Substitutions in a nanobody modelled against a DUF2007 domain-containing protein

A glutamate set among nonpolar side chains on a helix was the most distinctive residue of the site examined here. The target was a DUF2007 domain-containing protein from a candidate division Zixibacteria bacterium, and the binder was a 125-residue nanobody. All structures and changes in binding were computed, not measured.

Target sequence: MTDDGNELVCLRTFNERTQAELTKAYLEAHGIEVIVRADDAGGMIPSITMSASRPCILVRVKDAAEAQRLLKDAEDKLKEQE

Starting nanobody sequence: DVQLVESGGGLVQPGGSLRLSCAASGRNFKNHSFGWFRQAPGKEREFVVAITRYDGTDDAVSLEGRFTISRDNAKNTVYLQINSLRPEDTAVYYCASAVGIFDFYYEEEDDFDYWGQGTLVTVSS

The two are predicted to dock like this:
Amino acid sequence: MTDDGNELVCLRTFNERTQAELTKAYLEAHGIEVIVRADDAGGMIPSITMSASRPCILVRVKDAAEAQRLLKDAEDKLKEQE
Amino acid sequence: DVQLVESGGGLVQPGGSLRLSCAASGRNFKNHSFGWFRQAPGKEREFVVAITRYDGTDDAVSLEGRFTISRDNAKNTVYLQINSLRPEDTAVYYCASAVGIFDFYYEEEDDFDYWGQGTLVTVSS
């Protein structure tokens, strides 16, 4: 059985792992399972030219639309406070 | 509201350089991510380059690094440096901004909440 809704997609990319982890925490507080992908292994593999990949948050395809809406909602609430 | 006003457009020769400015008004300029988009005649508006509030930058690969974004938080101004200008760079250039609570890269039009009216860059052919 193939369930394409459970495949993972990179929802957003970040400059720093810390920001990806903060965004993960927000989404998980709202019920979305999130994995932070960071291919630098803590920056300890200098012999590899893998510096092109940025940290990203992975979500299941079926959760992507809801995750995007949750992120936008948070930003909209901040705009209302400004 | 945030208001964005672009300036610096004009007529330039191929191979030249130009710097566009985007003056932003409103609170919390430092907490915004900014981007530049452009729209050539008869084409859809396309992403050029963006900067996060922590100065991370991302540019469209097809532009070969000829476009550099920077920001000056003291002057509430964002800049676009365009080098090695080509006739196909002729377009209206737009500044856009979003409140960057999460600091991810913003590359889609729908990611940005505020837009300027644009400034025209014409590269002679």
């Amino acid at each position: 059985m193939t369930d394409d809704g459970n495949e993972l997609v990179c929802l957003r990319t970040f400059n720093e792992r810390t920001q990806a982890e903060l965004t993960k925490a927000y989404l998980e507080a709202h019920g979305i399972e999130v994995i932070v992908r960071a291919d630098d292994a803590g920056g300890m593999i200098p012999s590899i030219t893998m510096s092109a990949s940025r940290p990203c948050i992975l979500v299941r395809v079926k959760d992507a639309a809801e995750a995007q809406r949750l992120l936008k909602d948070a930003e909209d609430k901040l705009k209302e406070q400004e | 509201d945030v208001q964005l006003v672009e300036s610096g457009g004009g007529l330039v020769q191929p191979g030249g350089s130009l710097r566009l400015s985007c003056a932003a008004s409103g609170r919390n300029f430092k907490n915004h991510s900014f981007g530049w988009f452009r729209q050539a005649p008869g084409k859809e508006r396309e992403f050029v380059v963006a900067i996060t509030r922590y100065d991370g930058t991302d540019d469209a690969v097809s532009l070969e690094g000829r476009f550099t974004i920077s920001r000056d938080n003291a002057k509430n101004t964002v800049y676009l440096q365009i080098n090695s200008l080509r006739p196909e760079d002729t377009a209206v250039y737009y500044c856009a901004s979003a409140v960057g609570i999460f600091d991810f890269y913003y590359e889609e039009e729908d990611d940005f909440d505020y837009w300027g009216q644009g400034t025209l860059v014409t590269v002679s052919s």

Numbering is sequential along each chain and follows no antibody scheme. In the starting design, CDR3 supplied most of the interface. Its I101, F102 and Y106 gathered around that glutamate, target E75, while its F104 and Y105 lay along the target strand from R12 to F14. CDR2 met target loop residue R54. Each variant was made from the current lead, initially this design, and compared with it.

The first variant combined Y54N in CDR2 with Y106P and D111I in CDR3. Binder Y54 had grazed target Q19, Y106 had hydrogen-bonded to target E75, and D111 had formed a salt bridge with target R12. Together the substitutions appeared detrimental to predicted binding and were dropped. No reliable pose emerged. Proline and isoleucine cannot make those polar bonds, and proline may also have distorted the loop, but the effects could not be separated.

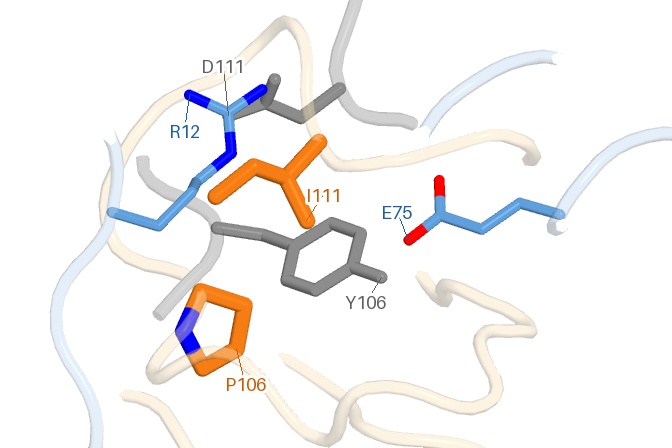
Binder D111I and Y106P with target R12 and E75; in the close-ups, old side chains are gray, new ones orange and target residues blue. In every panel, a dashed line is a polar contact in that particular model; the text goes by what most predictions agree on, which may be fewer bonds.

Y105E replaced a CDR3 tyrosine that paired its backbone with target T13, hydrogen-bonded to target N15, and rested against both as well as target F14 and R54. The change was predicted to hurt binding and was not kept. The nanobody could not be placed with confidence. A carboxylate may have been costly to shield from water where the two backbones met.

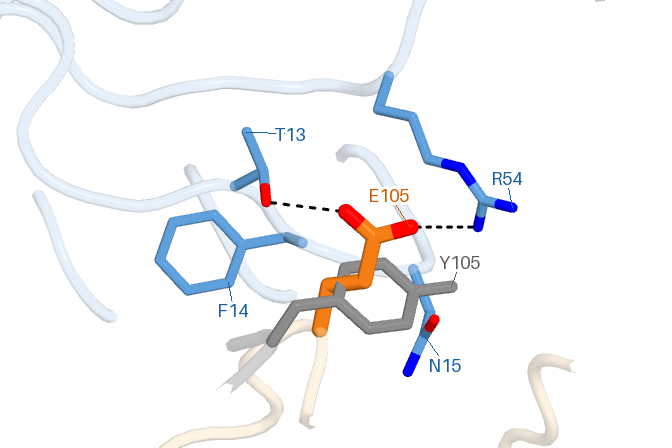
Binder Y105E with target T13, F14, N15 and R54.

V99D altered a CDR3 valine that lay against target helix residues L78 and K79. It made modelled binding weaker, and valine stayed. The resulting pose was uncertain, but aspartate was probably a poor partner for the leucine and the hydrocarbon stem of the lysine, despite the latter's positive charge.

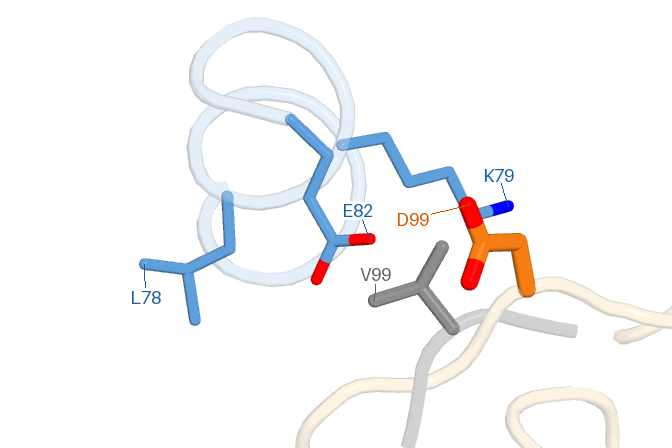
Binder V99D with target L78, K79 and E82.

E108Y changed a CDR3 glutamate that had no persistent contact with the target. The computed interaction was essentially undisturbed, and the substitution was not adopted. The tyrosine only brushed target R12, apparently too lightly to add anything.

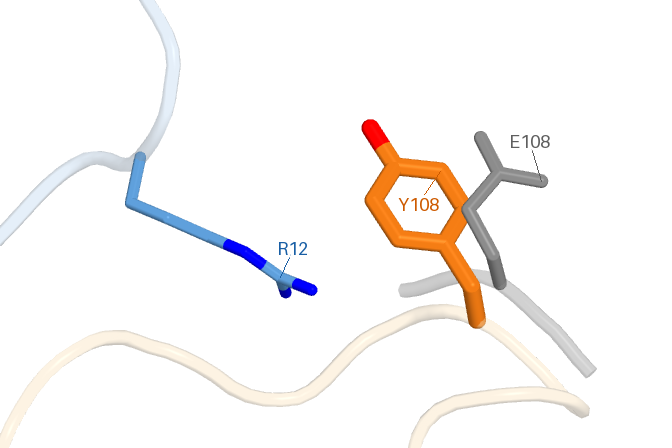
Binder E108Y with target R12.

T57I replaced a CDR2 threonine that made a backbone hydrogen bond to target R54. It appeared inconsequential for predicted binding, leaving the current lead unchanged. Isoleucine kept the same bond, as might be expected of a contact made through the main chain.

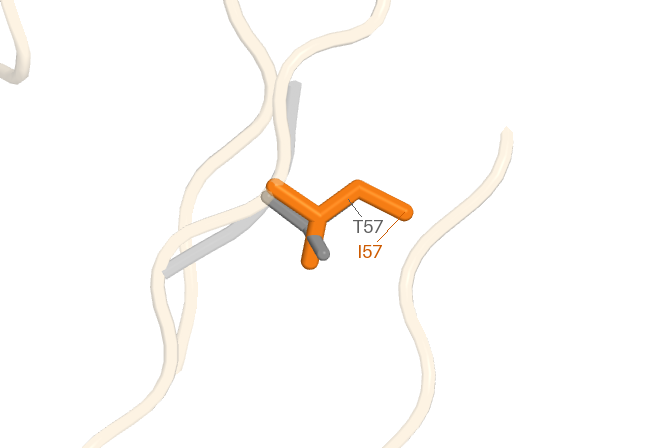
Binder T57I, with no target residue near enough to be drawn.

V99I added a carbon to the valine beside target L78 and K79. The change was about neutral for modelled binding and was not taken up. Isoleucine preserved both contacts and also reached target E82. The position seemed to accept a slightly larger nonpolar residue without profiting from it.

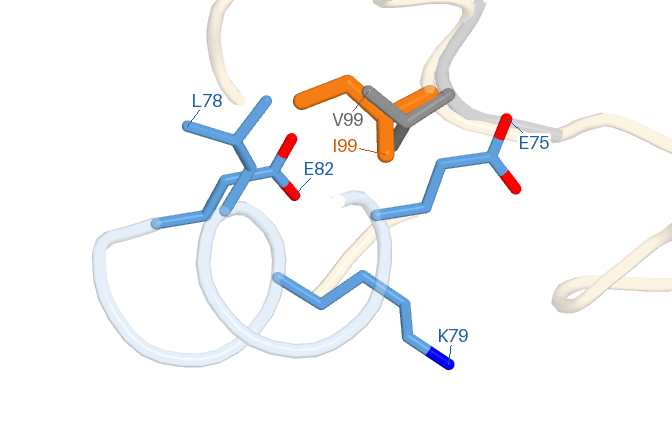
Binder V99I with target E75, L78, K79 and E82.

I101L, F104Y and Y105N were introduced together in CDR3. I101 had touched target E75 and L78, F104 had covered target R12 and F14, and Y105 had spanned target T13 to N15 and R54. The set made predicted binding stronger, and this variant became the current lead. L101 added target A74 to the earlier contacts, and Y104 kept the same partners. N105 made less extensive contact than tyrosine, but retained the backbone pairing with target T13 and gained a further hydrogen bond to it. A closer fit to the helix or firmer bonding to the strand could explain the gain, though no substitution was tested alone.

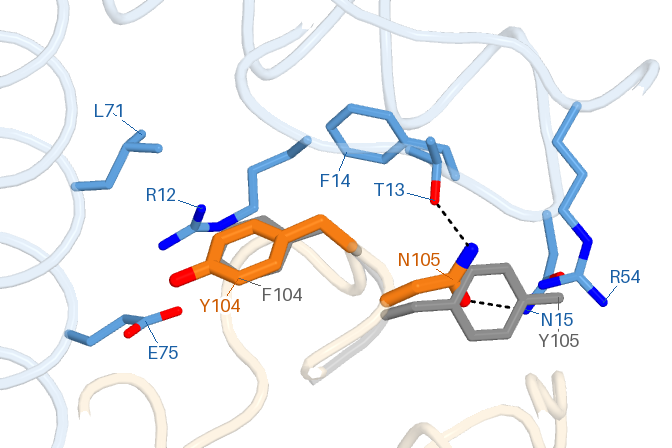
Binder Y105N and F104Y with target R12 to N15, R54, L71 and E75.

The next variant carried N31F in CDR1, D58R in CDR2 and Y104W in CDR3. N31 had just reached target E82, D58 had formed a salt bridge with target R54, and Y104 had lain over target R12 and F14. With these substitutions the modelled interaction was undermined, and they were discarded. No dependable pose was obtained. Repulsion between binder R58 and target R54 was one plausible cause, and crowding of the strand by tryptophan another.

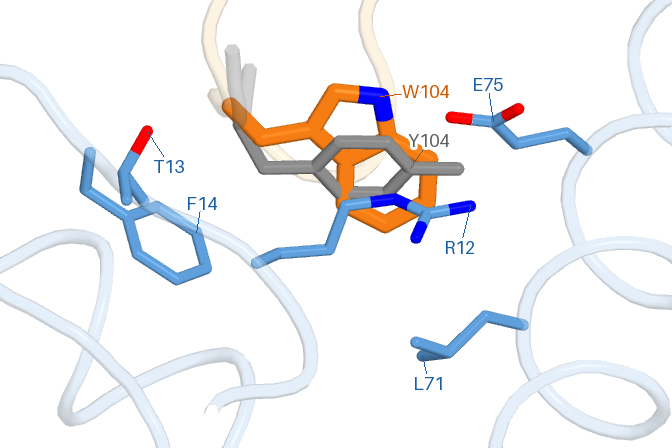
Binder Y104W with target R12, T13, F14, L71 and E75.

T57I was then tried in the current lead, where the threonine still made its backbone hydrogen bond to target R54. Here it appeared beneficial to predicted binding and was carried forward. The backbone bond moved to target N15. Elsewhere, binder F102 gained contact with target L22 and binder E107 formed a salt bridge with target R54, while binder D58 ceased to lie against that arginine. Since the same substitution had been neutral earlier, its benefit probably came from a shift in pose that depended on the altered CDR3.

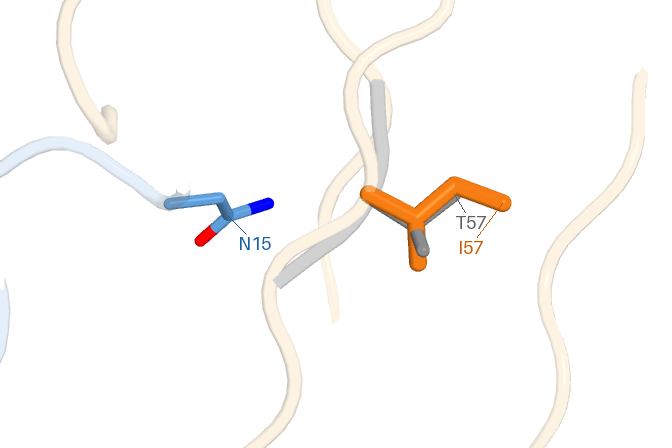
Binder T57I with target N15, the previous binder being overlaid on the new pose.

G100V, Y106N and Y114F were combined in CDR3. G100 had skimmed target E75, Y106 had leaned on and hydrogen-bonded to that glutamate, and Y114 had lightly touched target K79 and E82. The changes hurt computed binding and were not retained. N106 lost E75 and only grazed target R12, V100 made marginal contact with target E75 and L78, and F114 settled against target K79. Binder L101 and F102 both lost target A74, and F102 no longer rested on E75. New contacts from binder R27 to target E82 and from CDR2 to target R54 evidently did not compensate. Asparagine may have been too short to reach E75, or the loop may have needed the flexibility of glycine.

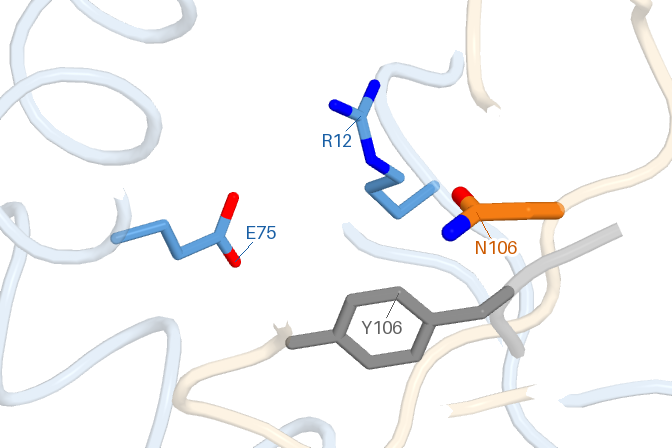
Binder Y106N with target R12 and E75.

E108Y was revisited, with the glutamate still lacking a stable partner on the target. This time it made predicted binding weaker, so glutamate remained. Tyrosine again only brushed target R12, and binder F102 lost its contact with target L22. The cost may therefore have been indirect, through a small displacement of CDR3.

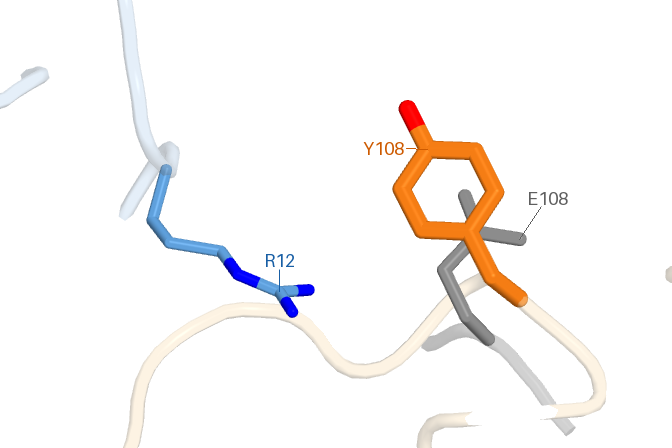
Binder E108Y with target R12.

Y106R replaced the tyrosine that lay against target E75 and hydrogen-bonded to it. Owing to this substitution, the modelled interaction was reinforced, and the variant became the current lead. Arginine formed a salt bridge with E75, probably a better match for the carboxylate than a neutral hydroxyl. Binder Y54 also settled on target Q19, while binder I57 regained its backbone bond, and D58 its close contact, with target R54. In exchange, binder F102 lost target L22, N105 lost a contact with target F14, and E107 lost its salt bridge.

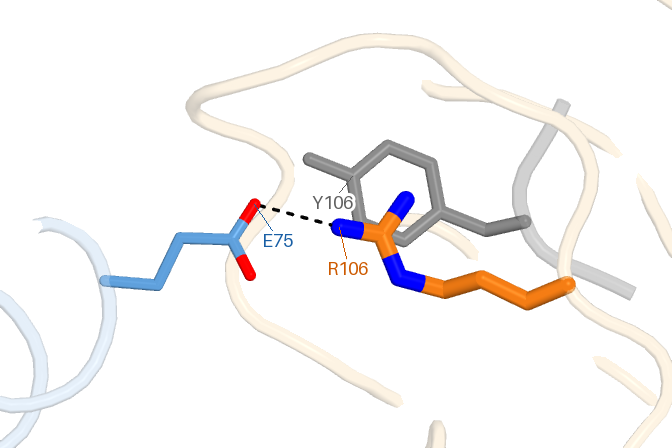
Binder Y106R with target E75.

L101F, F102Y and Y104F were made together. L101 had contacted target A74, E75 and L78; F102 had sat among target T23, Y26, L71, A74 and E75; and Y104 had covered target R12 and F14. The combination appeared highly detrimental to predicted binding and was rejected. F101 retained only L78, whereas Y102 and F104 kept their predecessors' partners, so the contacts hardly accounted for so large a loss. A ring may have fitted poorly at position 101, or the new hydroxyl at 102 may have been buried unfavorably. Removal of the hydroxyl at 104 could also have contributed.

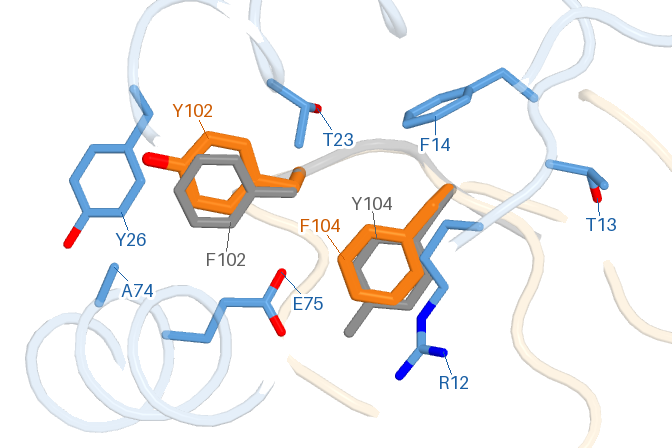
Binder F102Y and Y104F with target R12 to F14, T23, Y26, A74 and E75.

N31R altered a CDR1 asparagine that by then had no consistent contact with the target. The change was roughly neutral for computed binding and was left out. Arginine only just reached target L78, suggesting that this position lay at the rim of the site.

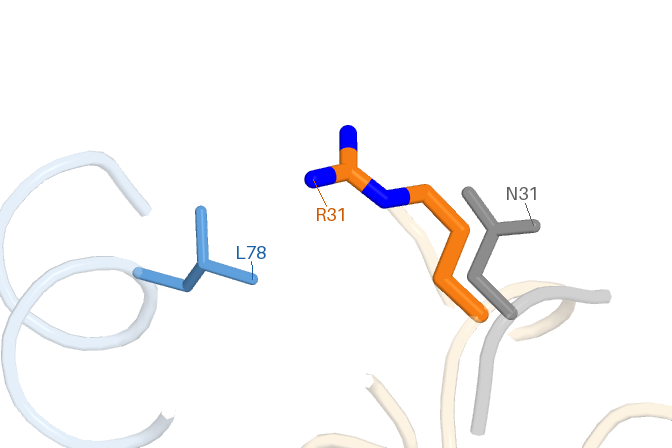
Binder N31R with target L78.

D58I replaced the CDR2 aspartate that rested against target R54 in a salt bridge. It made modelled binding weaker, and aspartate was kept. Isoleucine had only glancing contact with target N15 and R54, and binder I57 lost its backbone bond to R54, although binder N105 recovered target F14. The charge pair probably helped hold CDR2 against this target loop.

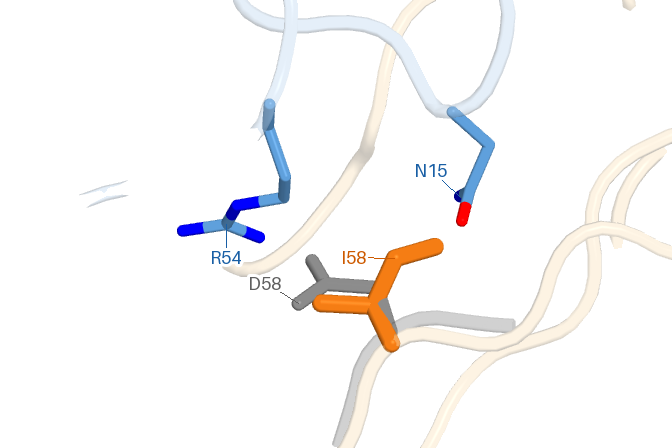
Binder D58I with target N15 and R54.

Another variant combined V99L, F102R and Y114W. V99 had touched target L78 and K79, F102 had occupied the pocket lined by target T23, Y26, L71, A74 and E75, and Y114 had lain against target K79. With these substitutions the predicted interaction was severely undermined, and the current lead stood. No trustworthy pose was found. Placing a charge in the largely nonpolar pocket was the likeliest cause, though the larger residues at 99 and 114 could not be excluded.

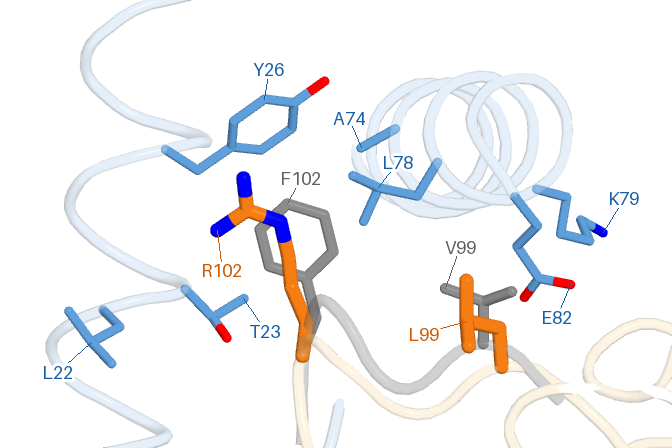
Binder F102R and V99L with target L22, T23, Y26, A74, L78, K79 and E82.

N31R and H32Y in CDR1 were tested with V99I. N31 had lacked a regular partner, H32 had hydrogen-bonded to target E82, and V99 had contacted target L78 and K79. The set appeared inconsequential for modelled binding and was not adopted. R31 formed a salt bridge with E82, which Y32 now merely grazed, and I99 added contact with target E75. One polar link to E82 may simply have replaced another.

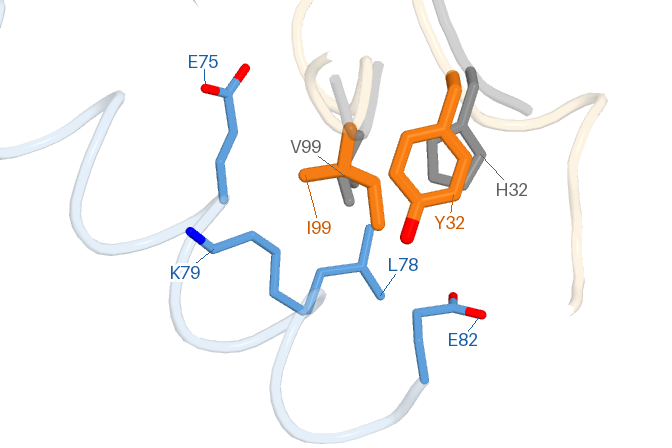
Binder V99I and H32Y with target E75, L78, K79 and E82.

H32N, I57Y and Y114K changed one residue in each CDR. H32 had hydrogen-bonded to target E82, I57 had made a backbone bond to target R54, and Y114 had rested on target K79. The changes were predicted to hurt binding and were set aside. Y57 kept the backbone bond, but N32 and K114 had no lasting contacts, and binder L101 lost target L78. The hold on the target's C-terminal helix probably loosened, perhaps because asparagine fell short of E82 and lysine was repelled by K79.

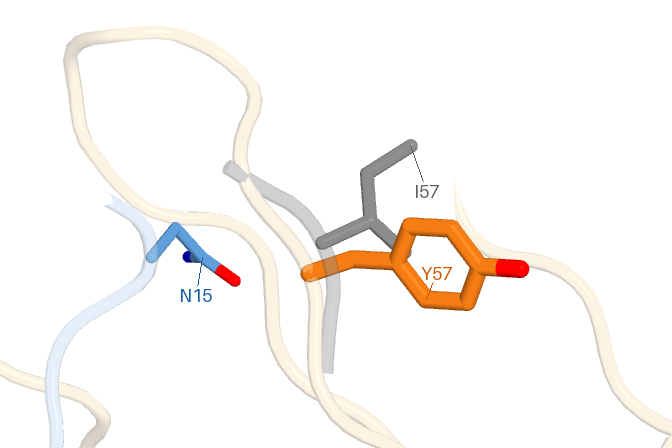
Binder I57Y with target N15.

The best design overall was the lead established by Y106R, which also carried T57I, I101L, F104Y and Y105N. Its predicted binding was far better than that of the starting design, and its interface was modelled with moderate confidence.

Final nanobody sequence: DVQLVESGGGLVQPGGSLRLSCAASGRNFKNHSFGWFRQAPGKEREFVVAITRYDGIDDAVSLEGRFTISRDNAKNTVYLQINSLRPEDTAVYYCASAVGLFDYNREEEDDFDYWGQGTLVTVSS

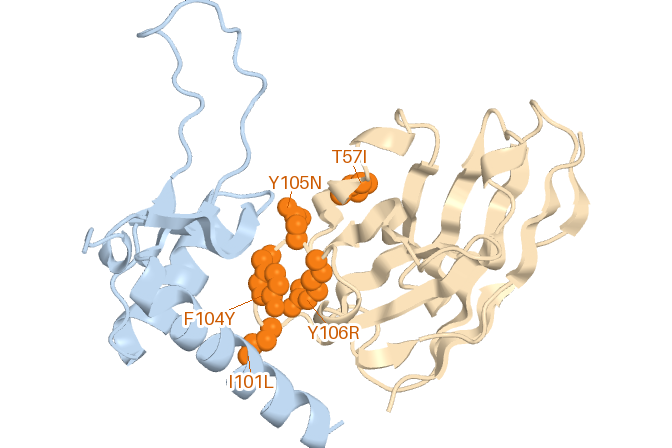
The whole final complex, with the target pale blue, the binder pale orange and the side chains that differ from the start shown as orange spheres.

Taken together, the predictions favored a binder whose CDR3 laid nonpolar side chains on the target helices: valine or isoleucine at 99 against target L78 and K79, leucine at 101, and phenylalanine at 102 in the pocket by target T23, Y26, L71 and A74. Along the target strand they favored tyrosine at 104 and asparagine at 105, bonded to target T13, although support for the choices at 101, 104 and 105 came as a set. Around this core, the preferred design matched the target's charges, with arginine at 106 for target E75 and aspartate at 58 for target R54, each supported by a single substitution. Binder D111 and D113 likewise paired with target R12 and K79, and binder Y114 lay against K79. Isoleucine at 57 helped only after CDR3 had changed, and the substitutions tried at 31 and 108 brought no gain. The predictions argued against acidic residues at 99 or 105 and against removing the charge at 58. On the less direct evidence of combined substitutions, they also disfavored arginine or tyrosine at 102, bulkier residues at 101 or 104, and side chains at 106 unable to bond with target E75.